Client: What is the target, and where does the binder sit?

Consultant: It is FliS, a flagellar secretion chaperone from Alicyclobacillaceae. The binder, a nanobody, sits on a mostly helical surface with a hydrophobic patch bordered by charged residues. The structures and outcomes here are a model's predictions, plausible but never measured.

Client: These are the sequences, each numbered consecutively rather than by an antibody scheme.

Target: MKGIQAYQQSSVQTSPSKLLLMLFDGFIRFCKQGQLMMKENRLDQANHWIVKAQNILVELMTTLNRKVAPELCENLYALYDFMYRHLVEANIKKDPSMIDDVIKLGTELRDTFQQASIQVAKEKSNK

Starting nanobody: EVQLVESGGGLVQAGGSLRLSCVASGIKIKNNVLAWYRQPPGNERDWVATIVLKSTLYADSVKGRFTVSRDNAKNTLYLQMNSLEPEDTATYYCWDEKRRIWGQGTLVTVSS

Co-folded model of the target and the binder:
Amino acid sequence: MKGIQAYQQSSVQTSPSKLLLMLFDGFIRFCKQGQLMMKENRLDQANHWIVKAQNILVELMTTLNRKVAPELCENLYALYDFMYRHLVEANIKKDPSMIDDVIKLGTELRDTFQQASIQVAKEKSNK
Amino acid sequence: EVQLVESGGGLVQAGGSLRLSCVASGIKIKNNVLAWYRQPPGNERDWVATIVLKSTLYADSVKGRFTVSRDNAKNTLYLQMNSLEPEDTATYYCWDEKRRIWGQGTLVTVSS
């Protein structure tokens, strides 16, 4: 829940919750594509999609505003870094089940931010 | 001054159970990305399990047999290992992703 506050406060001039959800959706899609290519033994294509997913994780890490919620940002950074390294290992081992782990975490993050976004919109309309 | 200290390792027969503990000091482990790794004799460290967000994640080789958990009040990470096999023989390490620190390891030996 508090993760979206770290992003939303740093991106007041845009729709940060919408942008963030698009990044998570893209991340999940790229992971699924990489996993599919892995299962089809299209290993060069699997690497391509995994790298694209990792680029989204880097974007998520670099846009954290540590001034707003420093402990939460540290935990999110650590989570994104774990997901990045898990994808490295999945790619080295060609292990689709490790990609399932990352998809599960990405989905939890996306859903958490989506719920936080709905709550923030409700609070704004009540003012 | 920040330390992770593993314990609970030992010799156990195949099919047996063992619970490992990792006590953290100098940091709070609440909401951290915490993991167990193991290093079989003469091999690289392999990922075993991670606890993060509301999820627990497991390597395929241990799914259904191992359970990772934490007790925030005791600042302790646990690994419950059931249905142990000889291939589970390794030094087990806990890992904190945020601080990028390892514990000293605890040896688990599973005999036939």
């Amino acid at each position: 829940m508090k993760g979206i506050q770290a992003y939303q406060q740093s991106s007041v001039q845009t729709s940060p919750s919408k942008l963030l959800l698009m990044l998570f959706d893209g991340f999940i899609r790229f992971c699924k594509q990489g996993q599919l290519m892995m299962k089809e033994n299209r290993l060069d294509q699997a690497n391509h999609w995994i790298v694209k997913a990792q680029n989204i994780l880097v974007e998520l890490m670099t846009t954290l505003n540590r001034k707003v919620a420093p402990e939460l940002c540290e935990n999110l950074y650590a989570l994104y870094d774990f997901m990045y390294r898990h994808l490295v290992e999945a790619n080295i081992k060609k292990d689709p089940s490790m990609i399932d782990d990352v998809i599960k975490l990405g989905t939890e993050l996306r859903d958490t931010f989506q719920q936080a976004s709905i709550q923030v919109a409700k609070e704004k309309s009540n003012k | 001054e920040v330390q992770l200290v593993e314990s609970g390792g030992g010799l156990v027969q195949a099919g047996g159970s063992l619970r490992l503990s990792c006590v953290a000091s100098g940091i709070k482990i609440k909401n951290n990305v915490l993991a167990w790794y193991r290093q079989p004799p003469g091999n690289e460290r392999d990922w075993v399990a991670t606890i993060v967000l509301k999820s627990t994640l497991y390597a395929d080789s241990v799914k259904g047999r191992f359970t990772v958990s934490r007790d925030n009040a005791k600042n302790t990470l646990y690994l419950q290992m059931n249905s142990l096999e000889p291939e589970d023989t390794a030094t087990y390490y806990c890992w904190d992703e945020k601080r990028r620190i390892w514990g000293q390891g605890t040896l688990v030996t599973v005999s036939s």

Is it correct to say that the Lys98Arg mutant outperforms this starting design?

Consultant: No, it is predicted to fare far worse. In CDR3, lysine packs against the target's Glu74 and hydrogen-bonds to Asn75. Arginine does both and adds salt bridges to Glu71 and Glu74, so the contacts don't explain the drop.

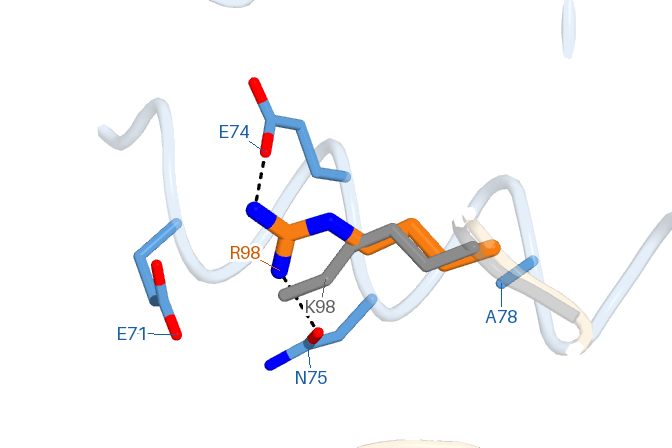
Lys98Arg near Glu71, Glu74 and Asn75, with the old side chain gray, the new one orange and target residues blue. Here and below, any dashes link polar atoms that lie close in one sampled model; the text goes by what most predictions agree on, which may be fewer bonds.

Client: Should Ser55His go into affinity maturation?

Consultant: No, it seems to undermine predicted binding badly. Histidine keeps this CDR2 serine's hydrogen bond to the target's Glu108 and adds packing on Lys104 and Leu105. However, the binder's Val52, Leu53 and Leu57 each lose a contact with a target leucine, suggesting that the ring displaces the loop.

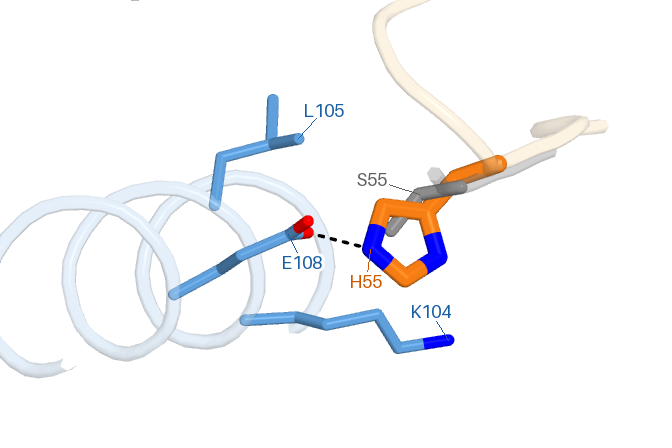
Ser55His beside the target's Lys104, Leu105 and Glu108.

Client: What consequence does Arg100Asn have?

Consultant: Predicted binding becomes much weaker. This CDR3 arginine forms a salt bridge with the target's Asp81, which short, neutral asparagine cannot replace. The mutant has no reliable pose, so that pairing probably matters.

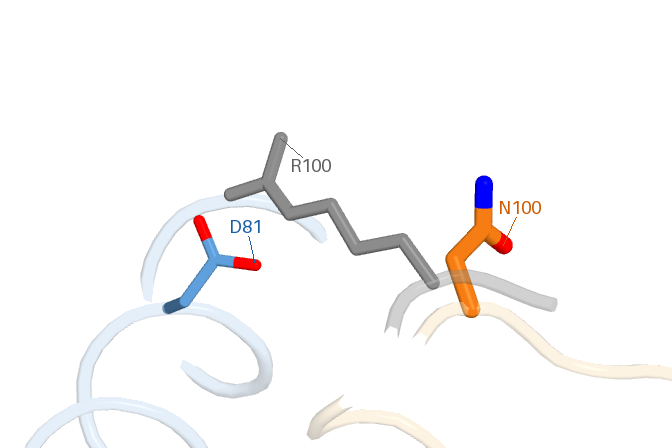
Arg100Asn with the target's Asp81.

Client: Does combining Asn31Ser, Leu57Glu and Glu97Asn beat the incumbent?

Consultant: No, it is predicted to do far worse, and its placement is uncertain. Asn31 in CDR1 only grazes the target, but Leu57 in CDR2 and Glu97 in CDR3 both lean on its Phe82, and Glu97 pairs with Arg85. A charge replacing leucine could be costly, though no single mutation can be blamed.

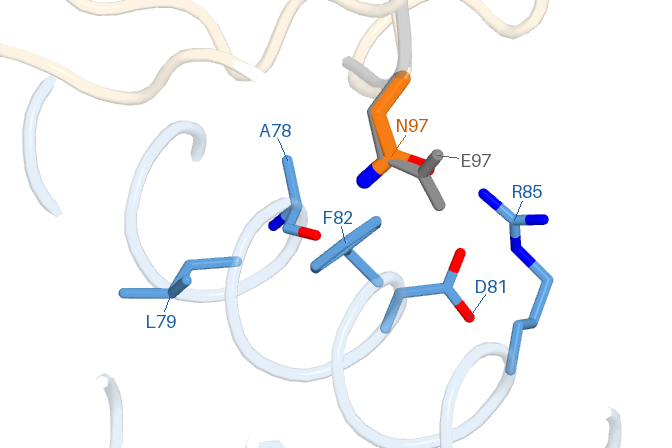
Glu97Asn, laid onto the earlier design's pose, near the target's Asp81, Phe82 and Arg85.

Client: Is Ser55Thr worth including?

Consultant: No, it appears to reduce modelled binding. Threonine preserves the hydrogen bond to the target's Glu108 and adds contact with Lys104 and Leu105. As with histidine, extra bulk seems unwelcome, although no lost contact explains it.

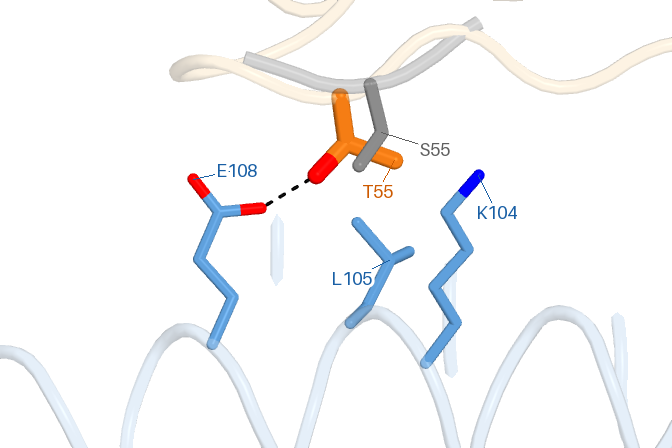
Ser55Thr with the target's Lys104, Leu105 and Glu108.

Client: What does Lys98Tyr do?

Consultant: Predicted binding becomes stronger, making this the incumbent. Tyrosine gives up the hydrogen bond to the target's Asn75 but lies against Glu74 and Tyr77, while the binder's Arg99 gains a salt bridge to Glu74. These gains may outweigh some lost hydrophobic packing in CDR2.

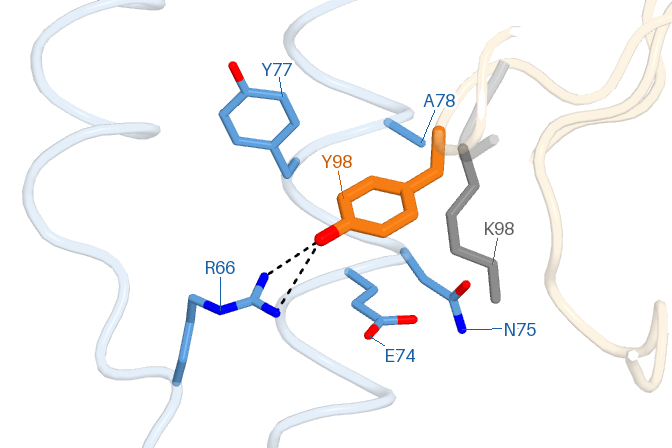
Lys98Tyr among the target's Glu74, Asn75 and Tyr77.

Client: Would Tyr98Phe outperform that new incumbent?

Consultant: No, it is expected to underperform by a wide margin. Phenylalanine rests on the same target residues, Glu74 and Tyr77, though the binder's Lys54 stops packing on Glu108. The hydroxyl may suit these polar surroundings, but no specific bond accounts for the gap.

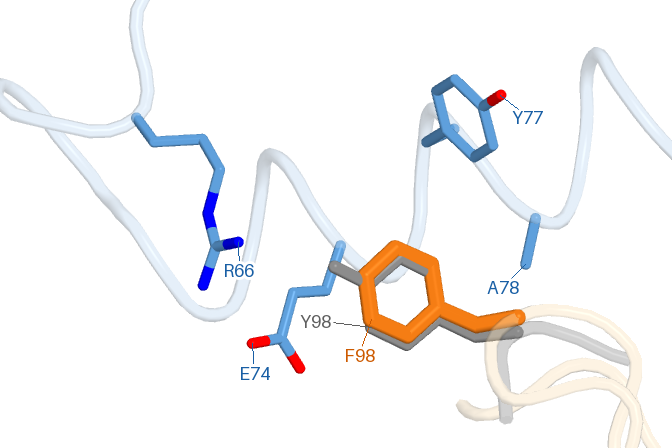
Tyr98Phe against the target's Glu74 and Tyr77.

Client: Should Ser55Ala be taken forward?

Consultant: No, predicted binding suffers greatly. Without a hydroxyl, alanine cannot hydrogen-bond to the target's Glu108, and the binder's Leu53 and Lys54 lose contacts with that glutamate too. Serine apparently anchors the loop by being both small and polar.

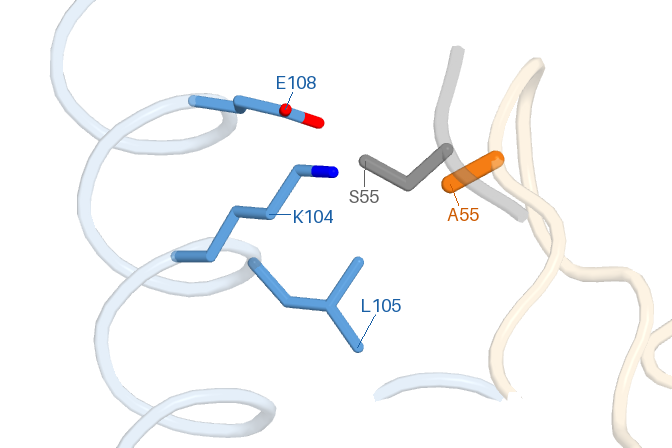
Ser55Ala near the target's Leu105 and Glu108.

Client: How does Leu57Tyr affect binding?

Consultant: It becomes much weaker in the model. Leucine sits against the target's Phe82, Asp101 and Leu105. Tyrosine loses Leu105, and the binder's Leu53 comes away from Leu79 and Glu108. Despite gains elsewhere, the larger ring probably fits this patch poorly.

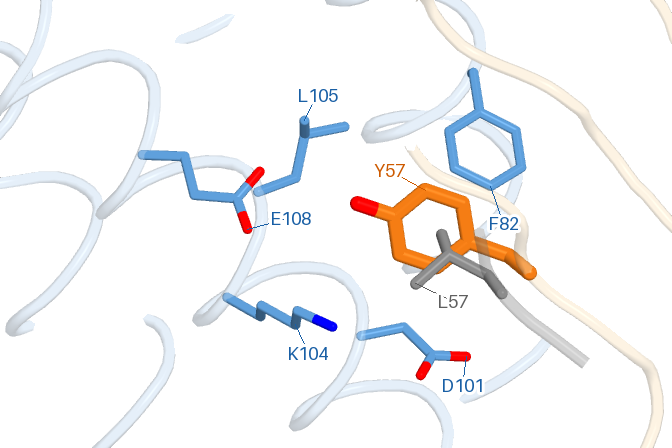
Leu57Tyr beside the target's Phe82, Asp101 and Leu105.

Client: Is a mutant with Asn31Leu, Leu53Asn and Thr56Tyr superior to the incumbent?

Consultant: No, predicted performance is on par, so the incumbent stays. Leu31 reaches the target's Glu71, and its backbone bonds to Asn75. In CDR2, Asn53 gives up most of leucine's packing on Leu79 and Glu108, while position 56 still only brushes Lys104. Gains and losses may cancel.

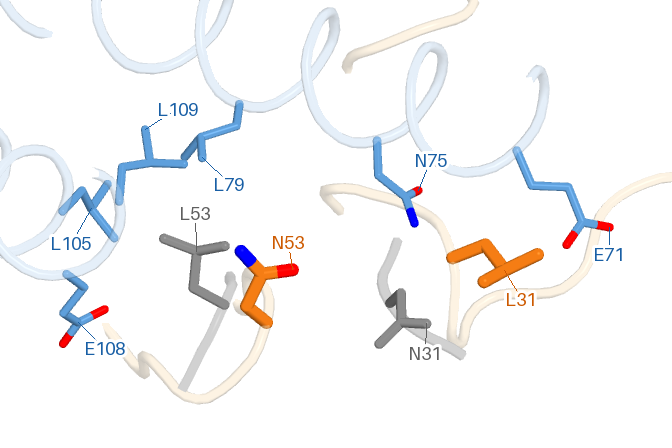
Leu53Asn and Asn31Leu with the target's Glu71, Asn75, Leu79 and Glu108.

Client: Does Glu97Gln belong in the maturation round?

Consultant: Yes, it seems to boost predicted binding, and it joins Tyr98 in the incumbent. Glutamate pairs with the target's Arg85 but sits close to the negative Asp81. Glutamine still packs on Ala78 and Phe82 and hydrogen-bonds to Asp81. Turning a repulsion into a bond is evidently worth more than the lost salt bridge.

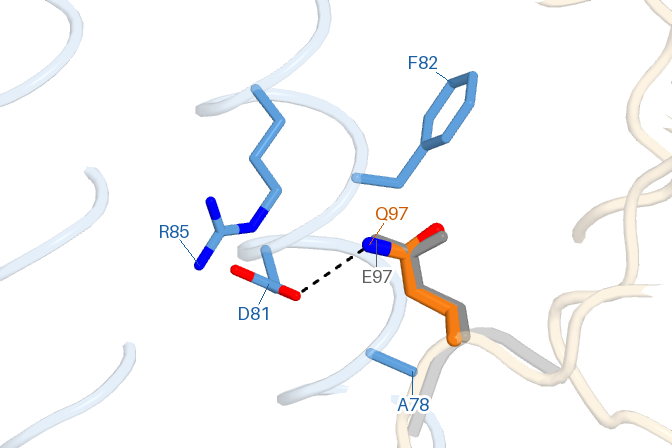
Glu97Gln among the target's Ala78, Asp81, Phe82 and Arg85.

Client: What follows from Tyr98Arg on this background?

Consultant: Computed binding becomes far weaker. Arginine pairs with the target's Glu71, hydrogen-bonds to Asn75 and stays against Glu74, but leaves Tyr77. The binder's Arg99 also loses its salt bridge to Glu74. Those losses may contribute.

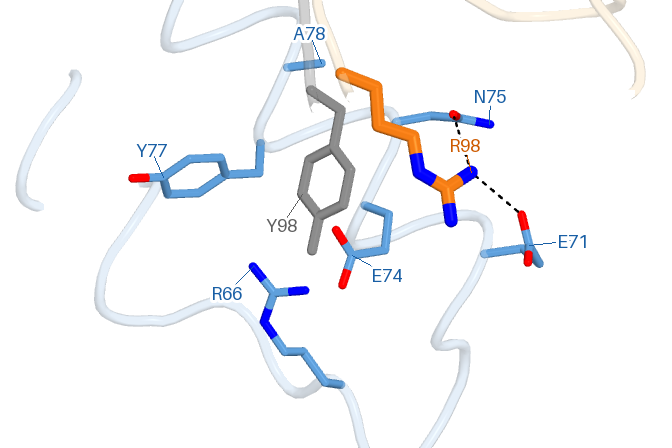
Tyr98Arg near the target's Glu71, Glu74, Asn75 and Tyr77.

Client: Do Lys30Ser, Lys54Ser and Tyr98Arg together outperform the incumbent?

Consultant: No, they are predicted to fall far short. Position 30 in CDR1 makes no lasting contact either way, and Ser54 in CDR2 hydrogen-bonds to the target's Glu108. Arg98 pairs with Glu71 and Glu74 but again misses Tyr77, which may matter, although the mutations act together here.

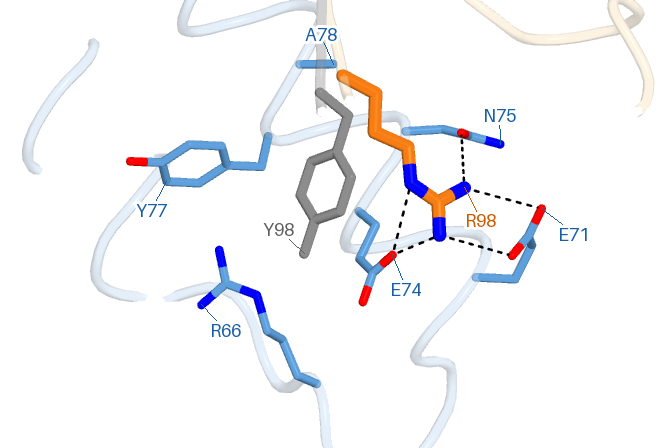
Tyr98Arg in the combined mutant, with the target's Glu71, Glu74, Tyr77 and Ala78.

Client: Should Lys54Ser go in by itself?

Consultant: It is optional; predicted binding seems unaffected, and the incumbent keeps lysine. Lysine packs on the target's Glu108 and bonds to it through the backbone, whereas serine offers a side-chain hydrogen bond. Either seems adequate, so this mutation probably isn't behind the previous drop.

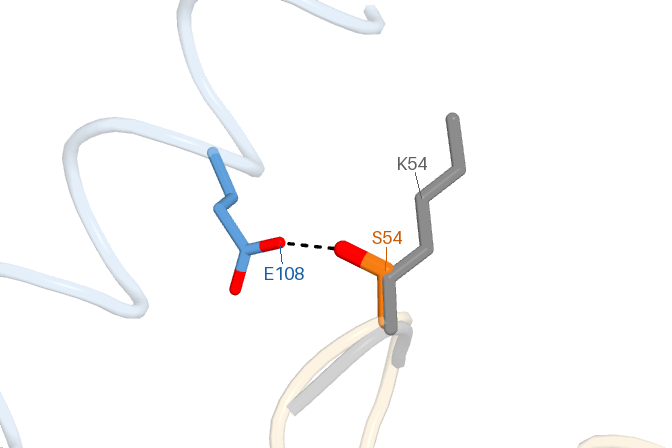
Lys54Ser beside the target's Glu108.

Client: What effect does Gln97Tyr have?

Consultant: Expected binding becomes much weaker, and no dependable pose emerges. Glutamine fits against the target's Ala78 and Phe82 while bonding to Asp81. A rigid ring is probably too bulky for that space.

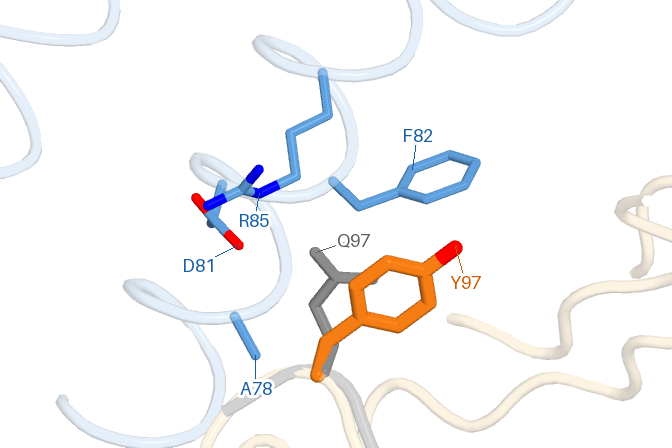
Gln97Tyr with the target's Ala78, Asp81 and Phe82.

Client: Is it correct that Asn32Leu, Val52Ala and Tyr98Arg together outperform the incumbent?

Consultant: Correct, they are predicted to do better, and all are kept. Position 32 in CDR1 still just grazes the target's Asn75. In CDR2, Ala52 touches Leu105 more lightly than valine, while neighbouring Leu53 regains the target's Leu109. Arg98 now lies along Glu74, Tyr77 and Ala78 and forms a salt bridge with Glu74 in place of the binder's Arg99, despite the target's positive Arg66 nearby. Arginine alone fares poorly, so its partners may let it settle differently, but the credit can't be divided.

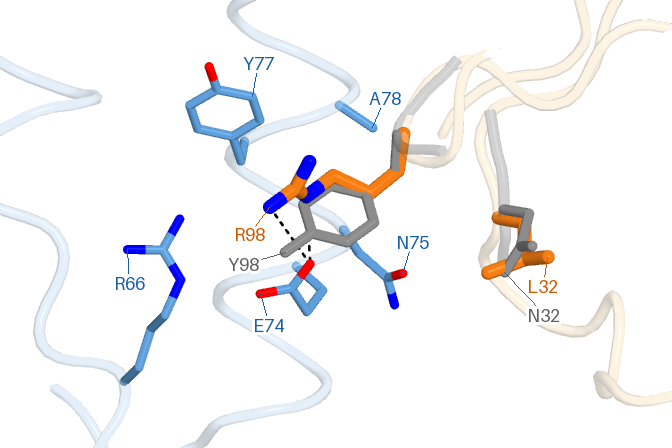
Tyr98Arg and Asn32Leu near the target's Arg66, Glu74, Asn75, Tyr77 and Ala78.

Client: Which design is best overall?

Consultant: That one, carrying Asn32Leu, Val52Ala, Glu97Gln and Lys98Arg relative to the start. It is predicted to bind far better than the starting design, with a confidently modelled interface.

Final nanobody: EVQLVESGGGLVQAGGSLRLSCVASGIKIKNLVLAWYRQPPGNERDWVATIALKSTLYADSVKGRFTVSRDNAKNTLYLQMNSLEPEDTATYYCWDQRRRIWGQGTLVTVSS

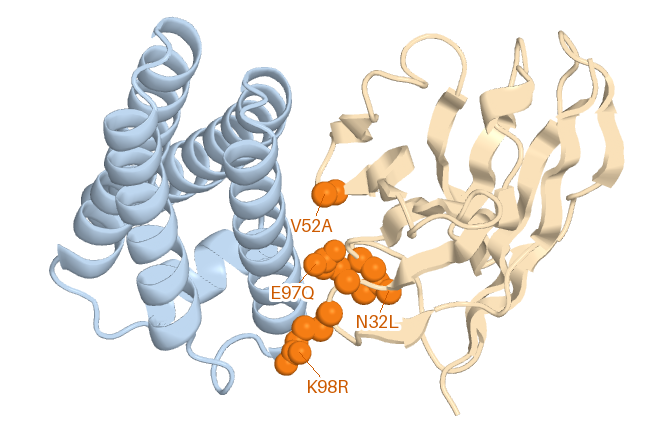
The final complex, with the target pale blue, the binder pale orange and side chains that differ from the start as orange spheres.

Client: So what does this target want from a binder?

Consultant: The predictions favor covering its Ala78, Leu79, Phe82, Leu105 and Leu109 with modestly sized side chains, here the binder's Val33, Thr50, Leu53 and Leu57. Around that patch, they favor a partner for each of several target acids: a small hydroxyl, Ser55, for Glu108, and both positive Arg100 and neutral Gln97 for Asp81. Position 98 does best lying along the target's Glu74 and Tyr77, as tyrosine or, only alongside Leu32 and Ala52, arginine. That packing is no guarantee, as phenylalanine shows. Position 54 accepts lysine or serine.

The predictions argue against large rings at binder positions 55, 57 and 97, a negative charge beside the target's Asp81, removing the binder's Ser55 hydroxyl or Arg100 charge, and assuming that an extra salt bridge will help.